An exposed β-strand offers a binder backbone groups to pair with, but the side chains around it must be accommodated too. At this site on the gamma-butyrobetaine hydroxylase-like N-terminal domain-containing protein from Gammaproteobacteria, those included positively charged arginines beside a patch of aliphatic residues and histidines.

Target sequence: MNLPGNCPAPLAIRNRRNTRSLVIQWTETDAHEISWIELRGSCPCAGCRANRLRGNISLVAEDIAITAIHHMGYGVQLVFSDGHDRGIFPWVYLAKKRC

Starting nanobody (VHH) sequence: EVQLVESGGGLVQAGGSLRLFCAASGFTVSDYAIAWLRQAPGKRREWVADINSGGRTYYADSVKDRFTISRDNAKNTVSLQMNSLKPEDTAIYFCARVDTYFDDDPGEWVIEYSYWGQGTQVTVSS

Folding the sequences together gives this model.
């Protein structure tokens, strides 16, 4: 879902080890859970996006983890266990990944 | 006790300006990222701008070049200068403290808006 002219702001972001996922709490009753594997595979950084646009298959390790999260105002930086730390996920990008 | 109190809202004609203030008590404003968010009637709350502990600022695309966030450490306040206001800027504006922490149970990193002000109404007439 893409809201024109709006930048949705979640109440909270939780990086959850027991489900190996990121939980985005958009409202008190509306939360979205995205697996670590999906997030790494869909990283929106310039390098990852360019690789996908060239048609290269992005292979994500089954045991990939998010080891740190950092607030970036318009989104969140996710640091991955494979050393990839260039991924800033804007709130609008995360909102679009809702099913 | 941590508190945030917004002020400076009001009614203004399109093209006009307002300055909002966020007064913080119970904590030092420069130790945290402080955000401005807004909620228009019938819409989801949206992020507007923030200033982090290091003083770096970020803005939503819809307000960039029109709004300026700043911090006064001596007064323990954050302000939002809003210029070239449009009817679509009409909303209740909130300031919030951003907390980042590790929650040992269940073992997760968390980023959340932990404390909120009551909000101040901004109404922009066409």
């Amino acid at each position: 879902m893409n809201l024109p002219g709006n930048c949705p702001a979640p109440l909270a972001i939780r990086n959850r080890r027991n489900t190996r996922s990121l939980v985005i709490q958009w409202t008190e009753t509306d939360a979205h859970e995205i697996s670590w594997i999906e997030l790494r595979g869909s990283c929106p950084c310039a390098g990852c996006r360019a690789n996908r646009l060239r048609g290269n298959i992005s292979l994500v390790a089954e045991d990939i983890a998010i080891t740190a999260i950092h607030h970036m105002g318009y989104g969140v930086q996710l640091v991955f266990s494979d050393g990839h730390d260039r991924g800033i996920f804007p709130w609008v990008y995360l909102a679009k990944k809702r099913c | 006790e941590v508190q945030l109190v917004e002020s400076g809202g009001g009614l203004v004609q399109a093209g006009g300006s307002l300055r909002l203030f966020c007064a913080a008590s119970g904590f030092t404003v420069s130790d945290y990222a402080i955000a401005w968010l807004r909620q228009a009637p019938g819409k989801r709350r949206e992020w507007v701008a923030d200033i982090n502990s290091g003083g770096r600022t970020y803005y939503a695309d819809s307000v960039k070049d029109r709004f300026t966030i700043s911090r006064d450490n001596a007064k323990n306040t954050v302000s939002l200068q809003m210029n070239s206001l449009k009817p679509e800027d009409t909303a209740i504006y909130f300031c919030a403290r951003v907390d980042t922490y590790f929650d040992d149970d269940p073992g997760e990193w968390v980023i959340e808006y932990s404390y909120w002000g009551q909000g101040t109404q901004v109404t922009v007439s066409s």

All structures and outcomes were computed, with each substitution judged from a modelled interface and nothing measured. Numbering runs sequentially along each chain, without an antibody scheme.

In the starting model, the binder's CDR3 loop ran along the strand, pairing Trp109, Ile111 and Tyr113 with the backbone of target Asn15, Ile13 and Leu11, respectively. Binder Glu108 and Glu112 formed salt bridges to the arginines, while framework Trp47 and CDR2 Tyr58 lay against target Gly73 and Tyr74. Each design was made from, and compared with, the best so far, called the parent sequence.

## Design 1: position 107

The substitution p.Gly107Pro left predicted binding essentially unchanged. Binder Gly107, in CDR3, had only grazed target Asn15 and Arg17. Proline rested against Arg17 and made a backbone hydrogen bond with it, while binder Arg45 gained a bond to the backbone of target Pro10. These additions brought no evident benefit, and glycine stayed.

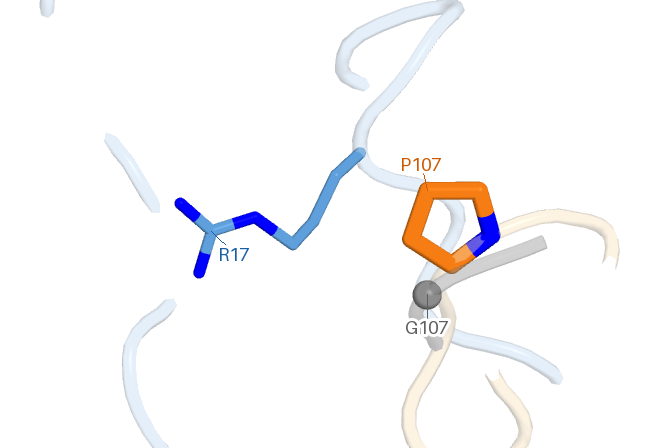
The p.Gly107Pro substitution beside target Arg17, with the old residue gray, the new one orange and the target blue. Throughout, dashed lines are the polar contacts of just the one model drawn; a bond that most other predictions lack is treated as absent in the text.

## Design 2: positions 111 and 113

With p.Ile111Ser/p.Tyr113Ile, predicted binding was reduced. Besides pairing with the strand, binder Ile111 had lain against target Ile69, His70 and His71, and Tyr113 against target Leu11. The variant could not be placed reliably. Both replacements were smaller, so lost nonpolar contact was a plausible cause, although their effects could not be separated.

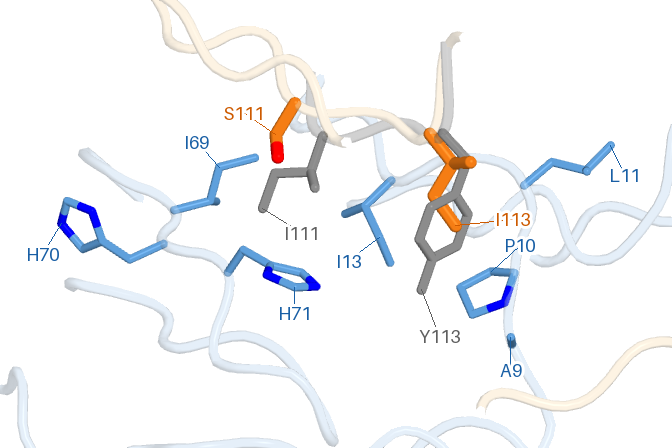
The p.Ile111Ser/p.Tyr113Ile variant laid onto the parent's pose, near target Leu11, Ile13, Ile69, His70 and His71.

## Design 3: positions 50 and 111

The p.Asp50Gln/p.Ile111Glu design was a poorer predicted binder. Binder Asp50, in CDR2, had made only marginal contact with target His71 and Gly73, whereas Ile111 sat against the patch around target Ile69. Burying a carboxylate there would probably be costly, but no dependable complex emerged, and the change at 50 may have contributed.

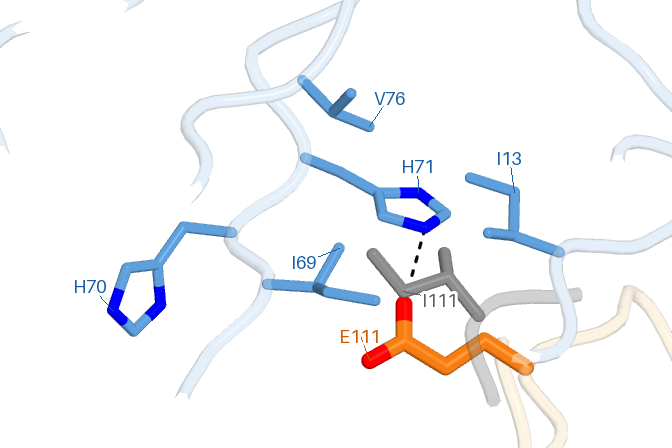
The p.Ile111Glu substitution among target Ile13, Ile69, His70, His71 and Val76.

## Design 4: positions 50 and 112

The predicted effect of p.Asp50Tyr/p.Glu112Asp was negative. Binder Glu112 had touched target Ala12 and formed a salt bridge with Arg14. Aspartate kept the charge with less reach, while tyrosine added bulk near target His71 and Gly73. Either could have mattered, since the variant's binding geometry was uncertain.

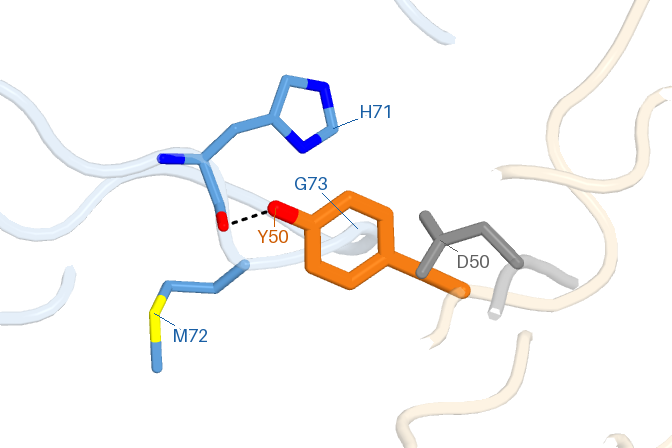
The p.Asp50Tyr substitution near target His71, Met72 and Gly73.

## Design 5: positions 102 and 112

Together, p.Phe102Gln/p.Glu112Val were predicted to impair binding. The pair removed both the CDR3 aromatic ring that had leaned on target Arg17 and a carboxylate that had paired with target Arg14. No trustworthy arrangement was found, and neither loss could be singled out.

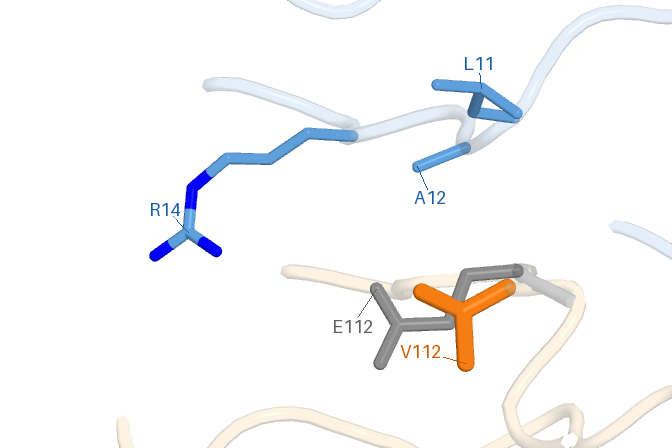
The p.Glu112Val substitution with target Leu11, Ala12 and Arg14.

## Design 6: positions 50 and 108

Predicted binding was reduced by p.Asp50His/p.Glu108Asp. Binder Glu108 had lain against target Arg14 and Arg16, forming salt bridges with both. The shorter aspartate might have spanned them less well, but the new contacts could not be established, and histidine at 50 remained another possible cause.

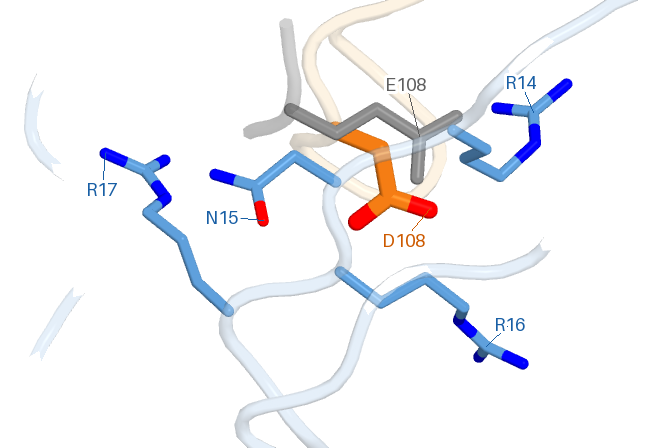
The p.Glu108Asp substitution alongside target Arg14, Asn15, Arg16 and Arg17.

## Design 7: positions 50 and 107

Introducing p.Asp50Asn/p.Gly107His gave a poorer predicted binder. Both original residues had only brushed the target, and the variant lacked a reliable placement, so the contacts did not explain the result.

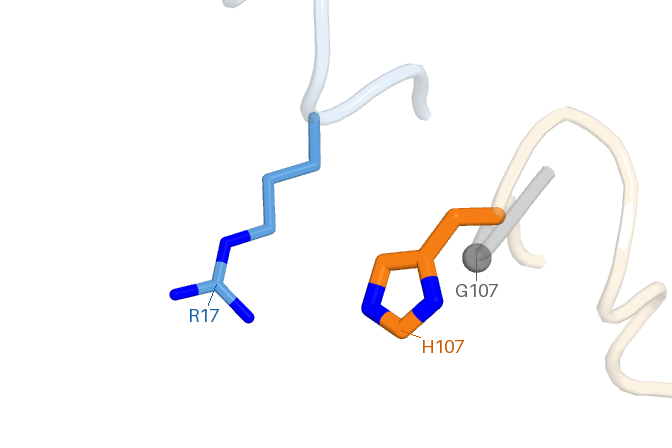
The p.Gly107His substitution next to target Arg17.

## Design 8: position 102

On its own, p.Phe102Asn had a negative predicted effect. Binder Phe102 had rested on target Arg17, and an aromatic face suits both the flat guanidinium group and the aliphatic stem of arginine. A small amide probably replaced that surface poorly, although the altered complex was too uncertain to inspect.

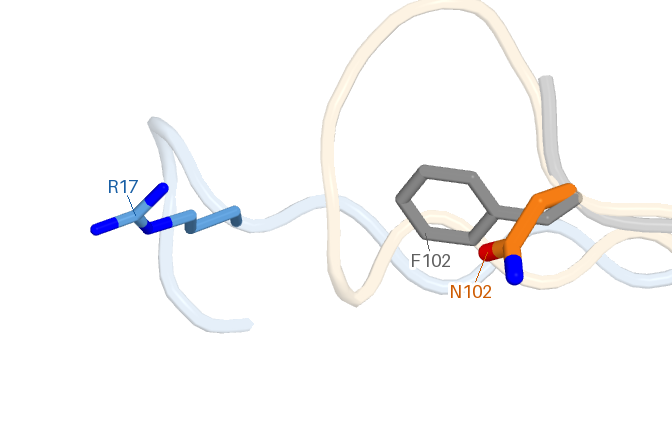
The p.Phe102Asn substitution with target Arg17.

## Design 9: position 110

The substitution p.Val110Phe was predicted to impair binding. Binder Val110 had contacted target Arg14 from within the paired stretch of CDR3. Valine's branched side chain favors an extended backbone, and a larger ring might have crowded the arginine. There was no credible pose against which to check this.

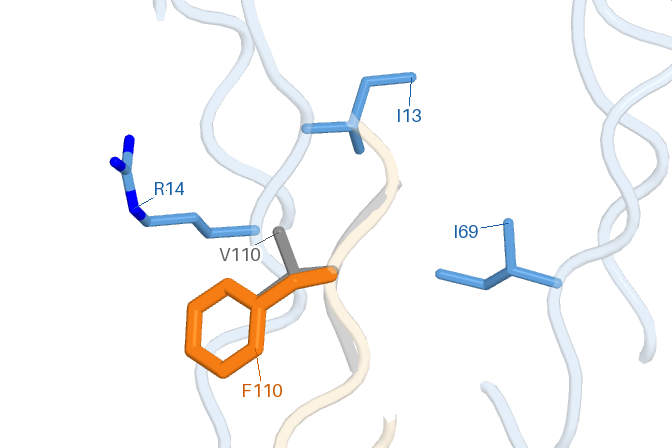
The p.Val110Phe substitution near target Ile13, Arg14 and Ile69.

## Design 10: positions 108 and 111

With p.Glu108Tyr/p.Ile111His, the nanobody was a poorer predicted binder. It gave up the charge that had engaged target Arg14 and Arg16, and exchanged the aliphatic group beside target Ile69 for a polar ring. Either change might explain why it could not be positioned with confidence. The starting nanobody remained the parent sequence.

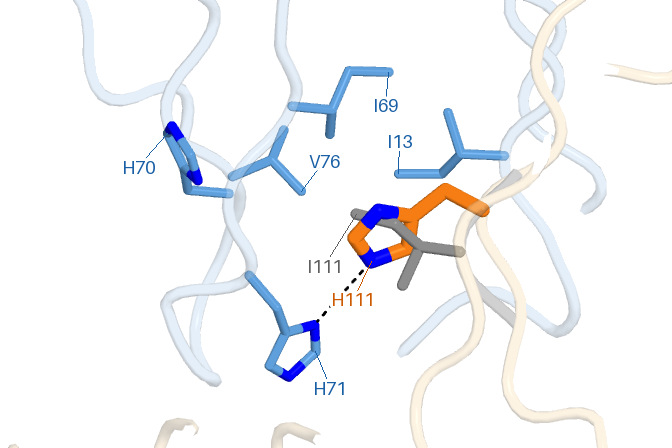
The p.Ile111His substitution among target Ile13, Ile69, His70, His71 and Val76.

## Design 11: position 107

With p.Gly107Gln, predicted binding was improved. Where glycine had scarcely met the target, binder Gln107 formed a backbone hydrogen bond with target Arg17. Replacing flexible glycine may have steadied the loop, but proline had made the same bond without benefit, so the bond alone was not a sufficient explanation. This design became the parent sequence.

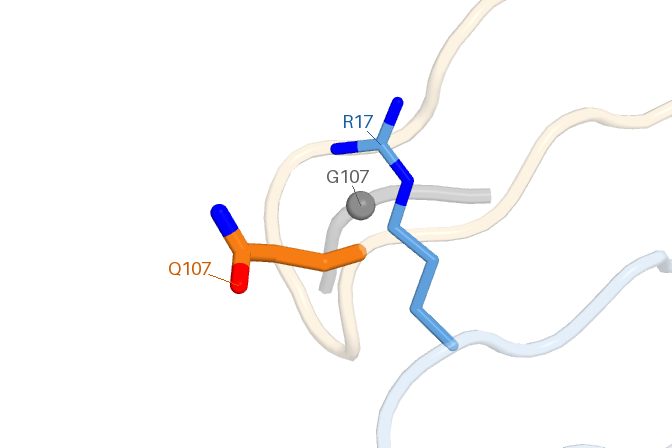
The p.Gly107Gln substitution beside target Arg17.

## Design 12: position 102

The predicted effect of p.Phe102His was negative. Histidine kept a flat ring at the position that had contacted target Arg17, yet no well-defined complex resulted. Taken with the asparagine result, this suggested that phenylalanine's size or hydrophobicity mattered, and Phe102 was retained.

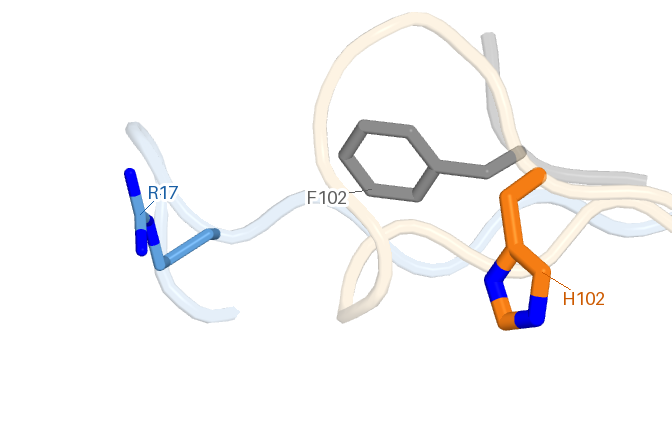
The p.Phe102His substitution next to target Arg17.

## Design 13: position 109

Predicted binding was about the same after p.Trp109Gln. Like tryptophan, binder Gln109 paired with the backbone of target Asn15 and touched Ile69, and it added a hydrogen bond to the Ile69 backbone. Binder Asp103 gained a salt bridge with target Arg14, but Pro106 lost contact with target Arg16, and Gln107 lost its backbone bond to target Arg17. Gains and losses may have cancelled, and the substitution was not adopted here.

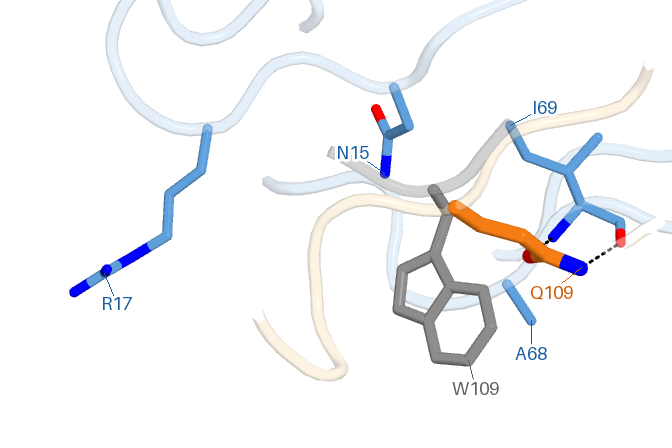
The p.Trp109Gln substitution with target Asn15, Arg17, Ala68 and Ile69.

## Design 14: positions 106 and 112

The p.Pro106Asp/p.Glu112Arg design was a better predicted binder. Binder Pro106 had rested on target Arg16, whereas Asp106 only skimmed Asn18. Binder Arg112 touched target Ala12, as had the glutamate, whose original salt bridge was already absent in this parent. The contacts did not explain the gain, particularly with a positive charge arriving near target Arg14. Both substitutions entered the parent sequence, with neither individually credited.

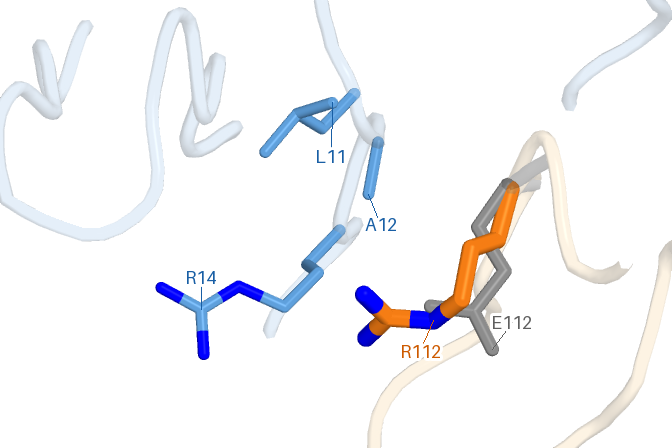
The p.Glu112Arg substitution near target Leu11, Ala12 and Arg14.

## Design 15: positions 109 and 113

Together, p.Trp109Gln/p.Tyr113Trp were predicted to improve binding. Binder Trp113 kept tyrosine's contacts with target Pro10 and Leu11, including the Leu11 backbone bond, and extended to Ala12, Ile13, His71 and Trp91. Binder Gln109 preserved the strand pairing, lay against target Ala68 and Ile69, and added hydrogen bonds to Asn15 and the backbone of Thr67 and Ile69. Elsewhere, binder Asp50 and Tyr58 gained contact with target Gly73, while Ile111 lost target His70.

The larger indole plausibly filled the largely nonpolar space better. However, Gln109 had been neutral only in a different parent, so its contribution could not be excluded. Both were carried forward.

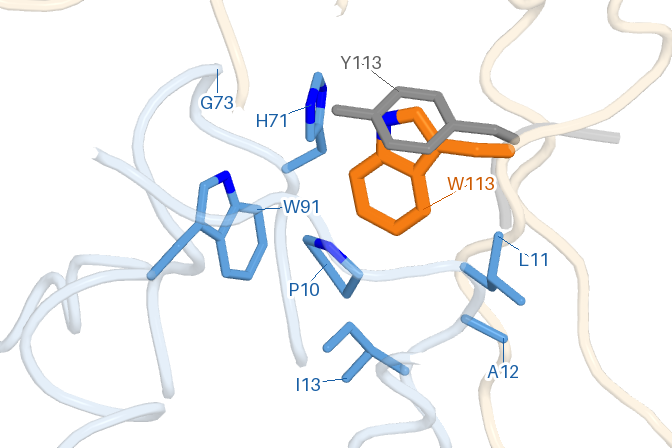
The p.Tyr113Trp substitution among target Pro10, Leu11, Ala12, Ile13, His71 and Trp91.

## Design 16: positions 52 and 106

The predicted effect of p.Asn52Leu/p.Asp106Thr was roughly neutral. Neither original residue had held a steady target contact in the parent. Leu52, in CDR2, just reached target His71 and Gly73, and Thr106 stayed unengaged, consistent with peripheral roles. Other contacts shifted, with binder Glu108 meeting target Asn15 and Phe102 leaving target Arg17, for example. The parent sequence was kept.

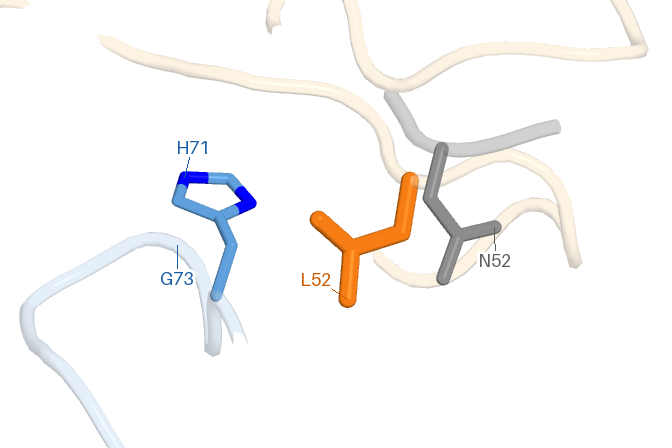
The p.Asn52Leu substitution near target His71 and Gly73.

## Design 17: position 111

Predicted binding was reduced by p.Ile111Val. Valine kept the backbone bond to target Ile13 and the contact with Ile69, but no longer reached His71. Binder Gln109 also lost its hold on target Ile69. Isoleucine's extra carbon therefore seemed to support both its own fit and that of a neighbor, and Ile111 stayed.

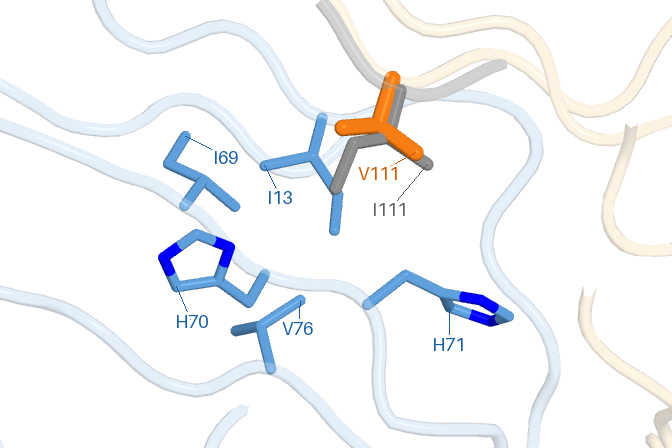
The p.Ile111Val substitution with target Ile13, Ile69, His70, His71 and Val76.

## Design 18: positions 110 and 112

The p.Val110Phe/p.Arg112Tyr design was a far poorer predicted binder. Binder Val110 had contacted target Arg14, and Arg112 had sat close to that same positive charge. Any relief of repulsion was evidently insufficient, and no convincing complex was obtained. Phe110 had been unfavorable alone, making it a likely contributor, but tyrosine may have added to the crowding.

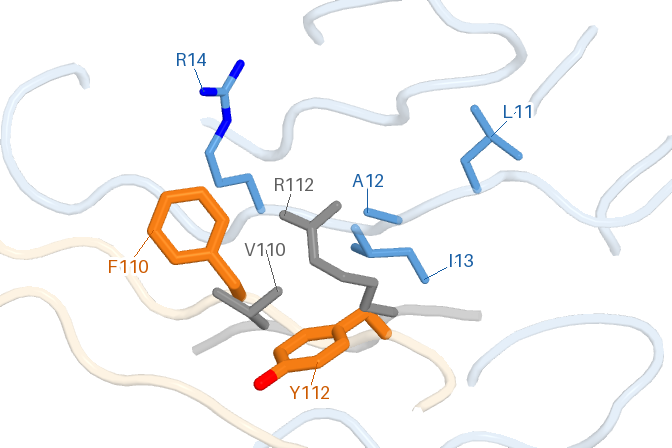
The p.Val110Phe/p.Arg112Tyr substitutions alongside target Leu11, Ala12, Ile13 and Arg14.

## The final design and what the target favored

Design 15 was the best overall, carrying p.Pro106Asp/p.Gly107Gln/p.Trp109Gln/p.Glu112Arg/p.Tyr113Trp. It was a far better predicted binder than the starting nanobody, although its interface was modelled with only moderate confidence.

Final sequence: EVQLVESGGGLVQAGGSLRLFCAASGFTVSDYAIAWLRQAPGKRREWVADINSGGRTYYADSVKDRFTISRDNAKNTVSLQMNSLKPEDTAIYFCARVDTYFDDDDQEQVIRWSYWGQGTQVTVSS

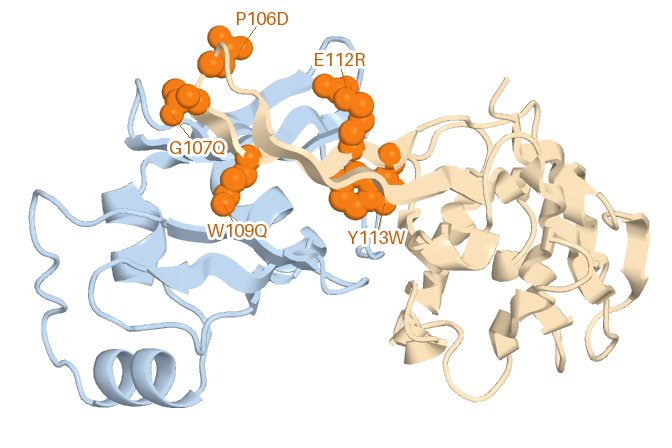
The whole final complex, with the target pale blue, the binder pale orange and the side chains that differ from the start as orange spheres.

The predictions favored a CDR3 that paired with the target strand through binder positions 109, 111 and 113. Isoleucine suited 111, where even valine fell short against target Ile69 and His71. A broad tryptophan at 113 was favored together with a hydrogen-bonding glutamine at 109. Outside CDR3, binder Arg45, Trp47 and Tyr58 supplied further contacts, but were never varied.

Facing the target arginines, the preferred binder had phenylalanine at 102, glutamine at 107 and compact valine at 110. It also kept the salt-bridging Glu108, although that residue was only replaced in pairs. Position 112 did not need an acid, at least alongside Asp106, so charge matching alone was an incomplete guide.

The predictions argued against shortening Ile111, putting smaller polar residues at 102 or placing a bulky ring at 110. Polar residues at 111 and replacements of Asp50 also appeared only in poorer predicted binders, but always with a second substitution, which made those warnings less certain.